A nanobody against a DUF3194 domain-containing protein

Our target was a DUF3194 domain-containing protein from Candidatus Methanosuratincola, or possibly one domain of it. The site combined a helix face, a neighboring strand with the loop leading into it, and the amino-terminal tail.

The target sequence: MPPLLSRKEIEEICLAGENAAREYVLSALDRHLIRSLNVRVTSEQSPAGLDFNADVEIQVDPIVDMDLERLAEAAADHALEVIDEKVRAKRVA

The starting nanobody: QVQLQESGGGLVQAGGSLRLSCAASGNIGSNDEMGWYRQAPGKEREFVASITWSGSADYADSVKGRFTISRDNAKNTVYLQMNSLKPEDTAVYYCAVNRFVRGRSYSLYQYWGQGTQVTVSS

Nothing was tested at the bench, so every structure and outcome here was a computed prediction. Residues were numbered sequentially along each chain, without an antibody numbering scheme. Each round made one or more swaps in the running best, and only a variant that outperformed it was carried forward.

1. The first swap, Y106D in CDR3, was computed to be highly unfavorable. The binder's Tyr106 had rested against the target's Phe52, Ile83, Asp84 and Val87, hydrogen-bonding to Asp84 and pairing its backbone with that of Phe52. With aspartate, the nanobody could not be placed reliably. Presumably a short, charged side chain suited neither the greasy patch nor the nearby acid.

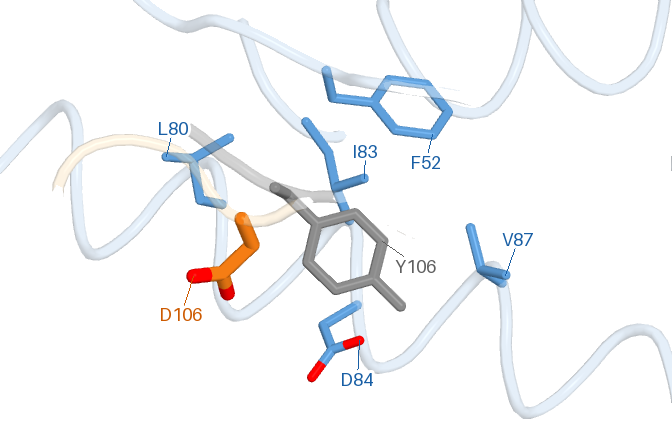
Y106D is shown with the old side chain in gray, the new one in orange, and the target's Phe52, Leu80, Ile83, Asp84 and Val87 in blue. Each close-up shows one of several predicted models, with close polar atoms joined by dashes; the text follows the consensus of the predictions, so the two can differ.

2. Y106P, at the same position, underperformed badly in silico. No dependable binding arrangement emerged. Proline lacks both the aromatic ring and a backbone amide hydrogen, so it may have disrupted the packing and the pairing with the target's Phe52 together.

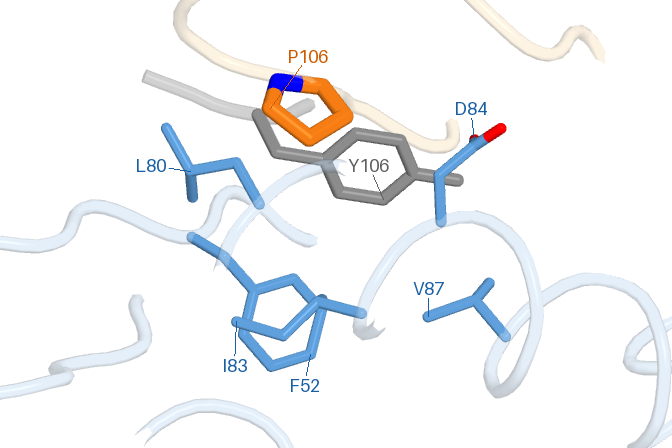
Y106P is shown among the target's Phe52, Ile83, Asp84 and Val87.

3. Together, the CDR3 swaps R102K and Q110W were computed to be about neutral, and neither was kept. The binder's Arg102 had formed a salt bridge with the target's Asp77; lysine bridged to Glu81 instead and still touched Leu80. At binder position 110, tryptophan traded glutamine's contact with the target's Leu4 for Pro3 and the stretch from Pro47 to Leu50. That broader footprint brought the pair no net gain.

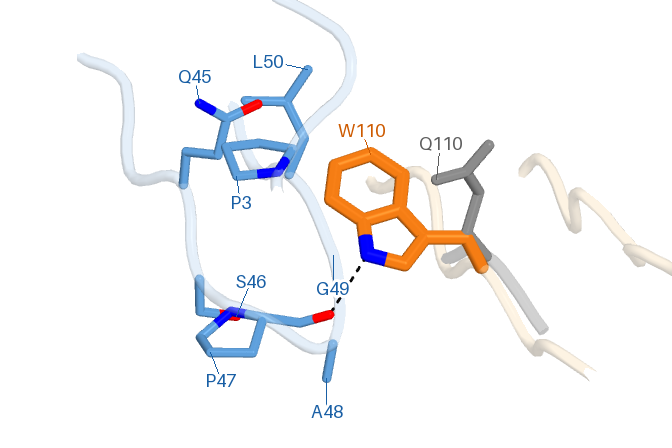
Q110W is shown beside the target's Pro3 and the segment from Gln45 to Leu50.

4. Y106L with L108P, both in CDR3, was expected to hurt severely. The original residues had made backbone hydrogen bonds with the target's Phe52 and Leu50, respectively, and the variant found no convincing placement. Proline could have broken this strand pairing, but its effect could not be separated from the loss of tyrosine.

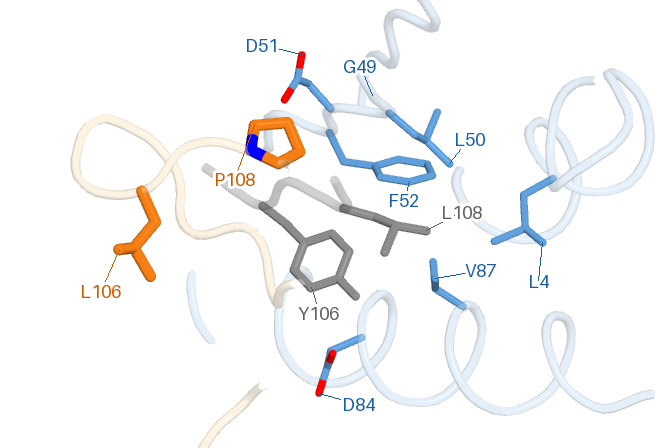
Y106L and L108P are laid onto the earlier design's pose, near the target's Leu4, Leu50, Phe52, Asp84 and Val87.

5. S105V in CDR3 made little difference in silico and was left behind. The binder's serine had only grazed the target's Phe52, Asn53 and Leu80. Valine settled against Asn53, and the binder's Tyr109 picked up the target's Ala48, but these additions apparently counted for little.

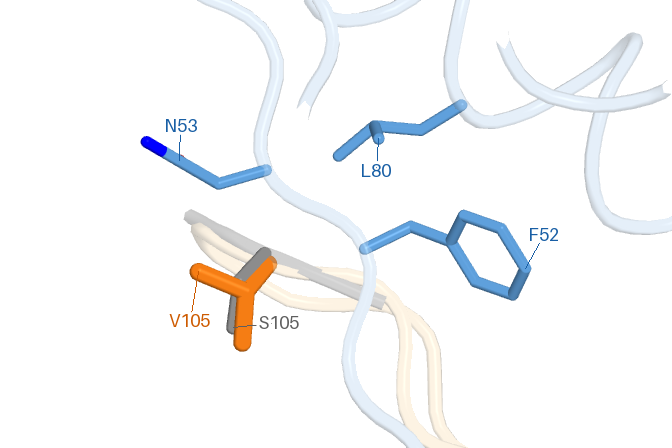
S105V is shown with the target's Phe52, Asn53 and Leu80.

6. Combining S50A in CDR2 with R104I in CDR3 was expected neither to help nor to hurt, so the running best stood. Binder residue 50 went from brushing the target's Val92 to brushing Arg91, while residue 104 stayed at the fringe of the target's Leu80. A new contact between the binder's Asp58 and the target's Val92 brought no evident benefit.

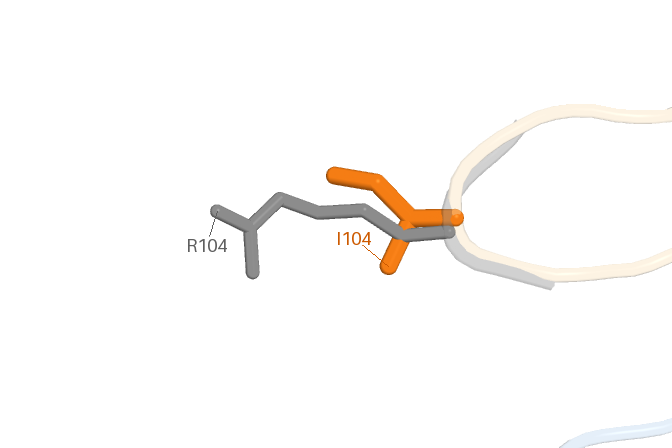
R104I is shown with no target residue near enough to be drawn.

7. The CDR3 pair R102H and S107H underperformed in silico. The binder's His102 gave up the salt bridge to the target's Asp77 and the contacts with Leu80 and Glu81, hydrogen-bonding to Asp84 instead. The binder's His107 kept serine's hydrogen bond to the target's Asp51 and added bulk against it. Either swap could have been responsible.

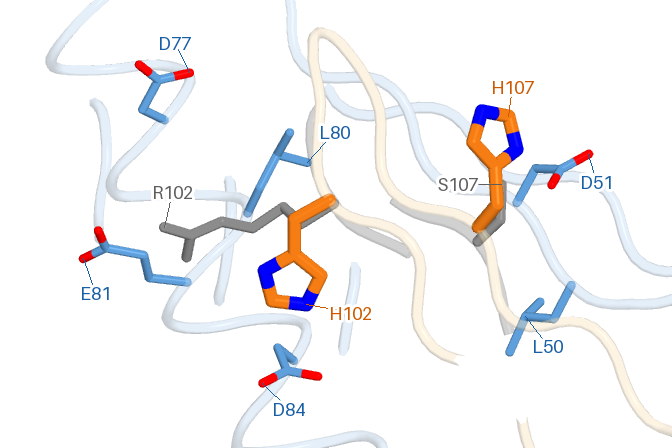
R102H and S107H are shown with the target's Asp51, Asp77, Leu80, Glu81 and Asp84.

8. R104F in CDR3 came out level with the running best in silico and was not kept. Like arginine and isoleucine, phenylalanine scarcely reached the target's Leu80, suggesting that this position had little to grip. Elsewhere, the binder's Leu108 gained contact with the target's Leu4, to no apparent advantage.

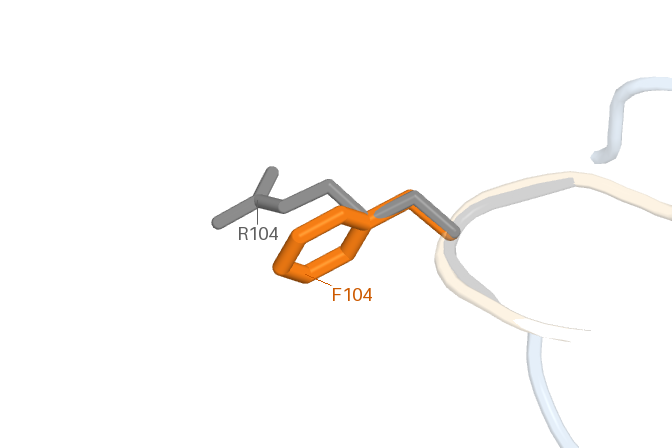
R104F is shown without target residues, none being close enough to draw.

9. Back at the CDR3 tyrosine, Y106G was computed to be strongly unfavorable. The complex could no longer be modelled with confidence. Glycine left nothing to lie between the target's Phe52 and its helix, and probably loosened the loop as well.

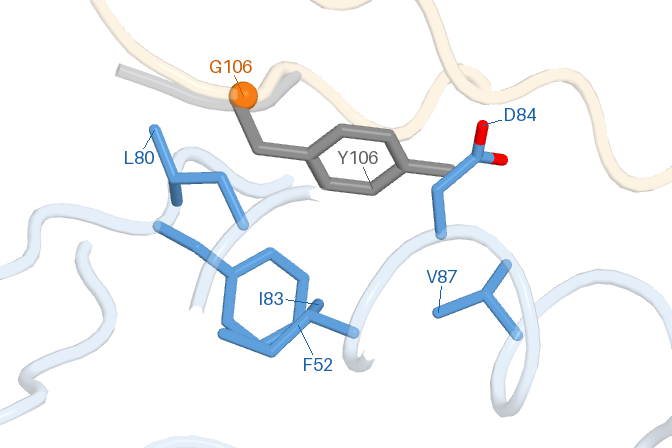
Y106G is shown against the target's Phe52, Ile83, Asp84 and Val87.

10. G103R with Y106F, again in CDR3, was expected to hurt greatly. The binder's Gly103 had only skimmed the target's Leu80, and phenylalanine preserved the ring at 106, yet no trustworthy placement resulted. Losing the hydroxyl, the likely partner of the target's Asp84, may have mattered, or the loop may have needed glycine's flexibility.

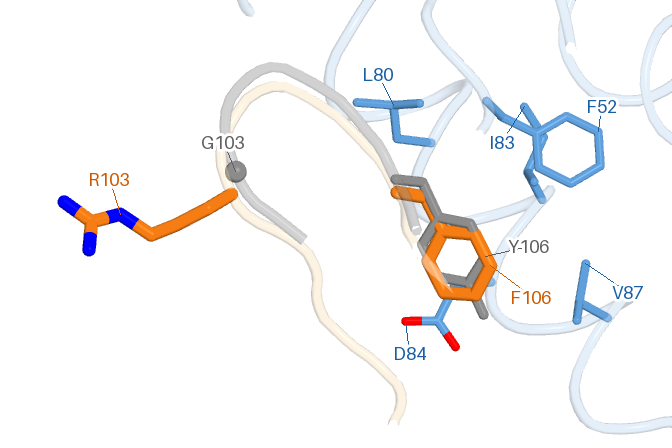
Y106F and G103R are shown near the target's Phe52, Leu80, Ile83, Asp84 and Val87.

11. S30T in CDR1 with Q110E in CDR3 outperformed the starting design in silico, and both swaps entered the running best. Binder residue 30 had no lasting target contact before or after. Glu110 still lay against the target's Leu4 and now hydrogen-bonded to its backbone. The binder's Arg45 also gained hydrogen bonds to the target backbone at Pro2 and Pro3, and the binder's Glu33 gained a salt bridge with the target's Arg88. A better hold on the tail was a plausible explanation, though neither swap was tested alone.

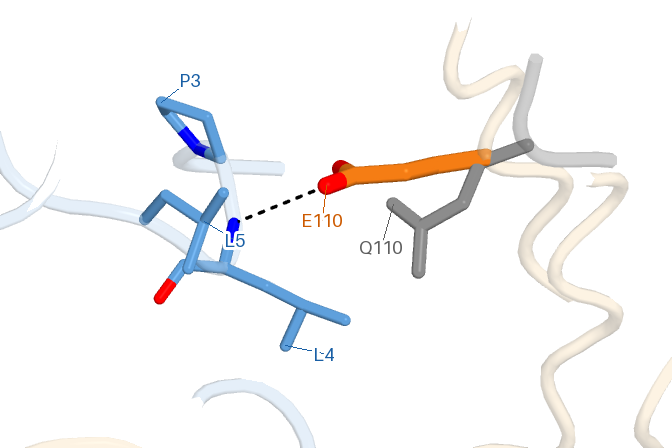
Q110E is shown alongside the target's Pro3, Leu4 and Leu5.

12. R102L in CDR3 was computed to be favorable and was carried forward. In the running best, arginine had touched the target's Glu81 and held Asp77 through a salt bridge and a hydrogen bond to its backbone. Leucine exchanged all that for contact with the target's Leu80. Exposed salt bridges compete with water, so a nonpolar contact may simply have been worth more here.

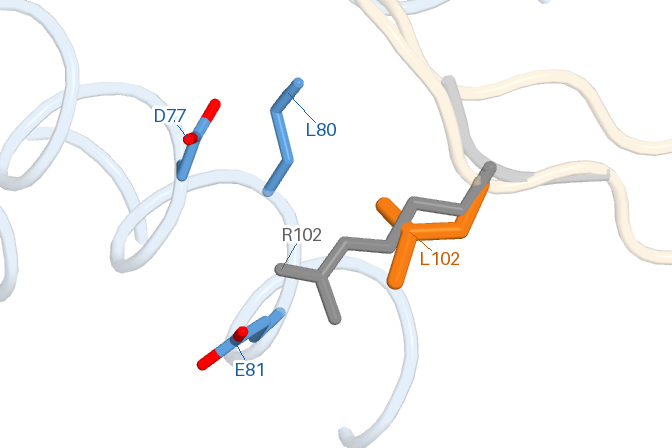
R102L is shown with the target's Asp77, Leu80 and Glu81.

13. Y106L and Y109R, both in CDR3, together underperformed in silico. The binder's Leu106 kept the backbone pairing with the target's Phe52 and much of the packing, but lost Val87 and the hydrogen bond to Asp84. The binder's Arg109 retained tyrosine's contacts with the target's Ala48 and Gly49, adding hydrogen bonds to the target backbone and a salt bridge with Asp51. Given the earlier rounds, losing Tyr106 seemed the likelier cause.

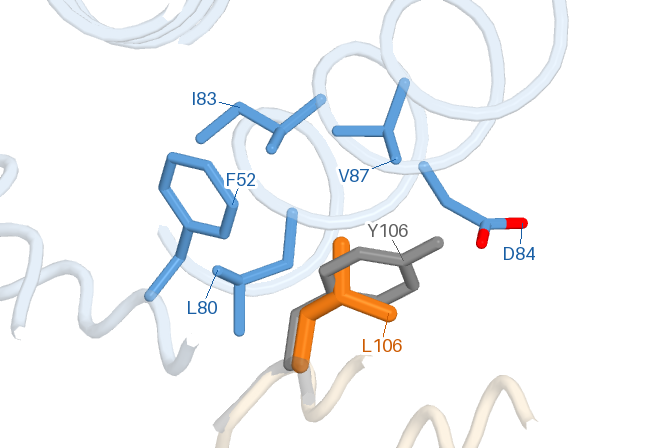
Y106L is shown amid the target's Phe52, Ile83, Asp84 and Val87.

14. S107L in CDR3 was expected to hurt. Serine had hydrogen-bonded to the target's Asp51, whereas leucine could only lean on it. The binder's Ser105 took up a bond to that aspartate, evidently without making up the loss. A small polar group probably suited the carboxylate better than a bulky hydrocarbon did.

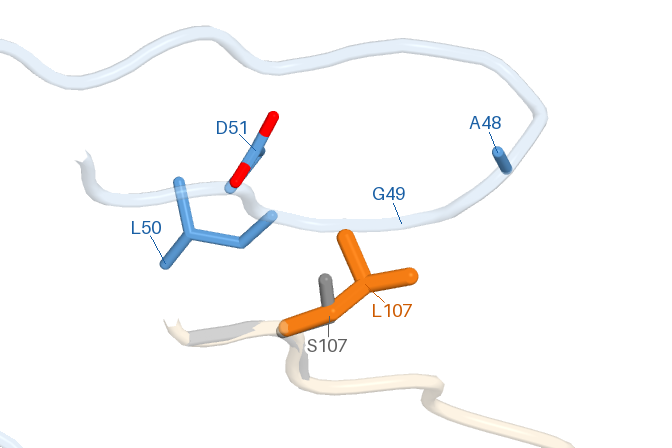
S107L is shown beside the target's Ala48, Gly49, Leu50 and Asp51.

15. E110D in CDR3 was computed to be unfavorable. Aspartate kept the charge but lost the hydrogen bond to the backbone of the target's Leu4, and hardly touched that residue. Being one carbon shorter, it probably lacked the reach. A new contact between the binder's Leu102 and the target's Glu81 did not compensate.

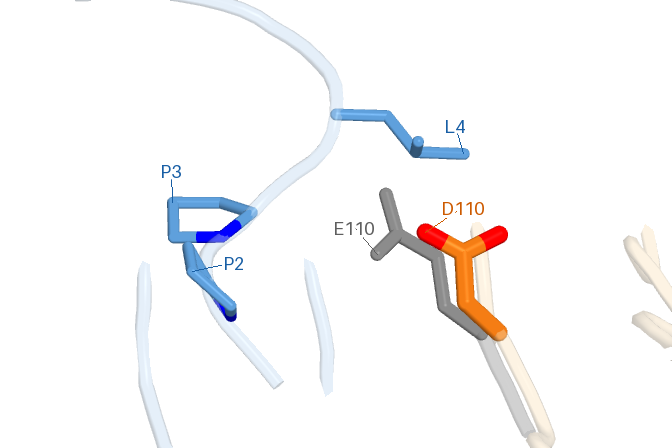
E110D is shown next to the target's Pro2, Pro3 and Leu4.

16. S50L in CDR2 was expected to help, and it joined the running best. Serine had by then been hydrogen-bonding to the target's Arg91; leucine nestled against that residue instead. The binder's Tyr106 and Glu110 gained contacts with the target's Leu80 and Pro3, respectively, while the binder's Phe100 lost the target's Val87. Leucine perhaps covered the arginine's hydrocarbon stem in a way that serine and alanine could not.

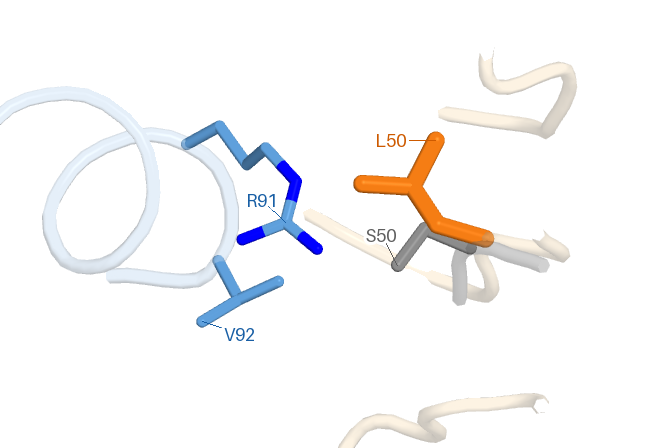
S50L is shown with the target's Arg91 and Val92.

The best design overall carried S30T, S50L, R102L and Q110E. It far outperformed the starting nanobody in silico, and its interface was predicted with confidence.

Its sequence: QVQLQESGGGLVQAGGSLRLSCAASGNIGTNDEMGWYRQAPGKEREFVALITWSGSADYADSVKGRFTISRDNAKNTVYLQMNSLKPEDTAVYYCAVNRFVLGRSYSLYEYWGQGTQVTVSS

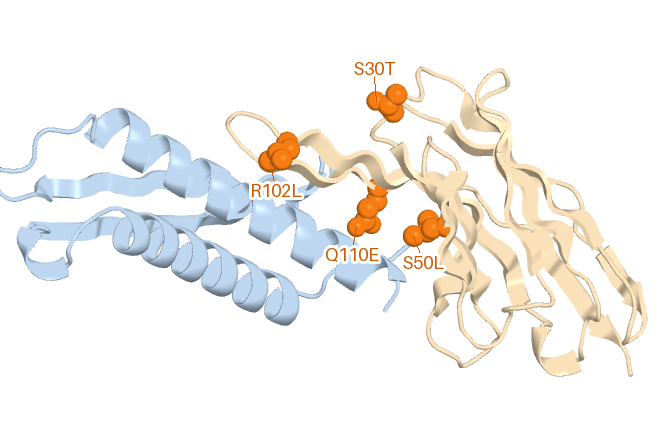
The final complex is shown with the target in pale blue, the binder in pale orange, and the side chains that differ from the start as orange spheres.

So what did this target want from a binder? The predictions favored a CDR3 whose backbone, at positions 106 and 108, paired with the target strand at Phe52 and Leu50. Above all they favored tyrosine at 106, spanning strand and helix and bonding to the target's Asp84. Nearby, they preferred a small hydrogen-bonding side chain at 107 for the target's Asp51, and glutamate's reach at 110 for the tail, which the binder's framework residues Tyr37, Arg45, Tyr94 and Trp112 also held.

Along the helix, the predictions favored leucines at binder positions 102 and 50, against the target's Leu80 and Arg91, with the binder's Glu33 and Phe100 engaging the target's Arg88 and Arg91. Hydrophobic swaps at binder positions 104 and 105 offered no computed gain. The things to avoid, by these predictions, were replacing Tyr106, putting proline in the paired segment, adding bulk at 107 and shortening the acid at 110.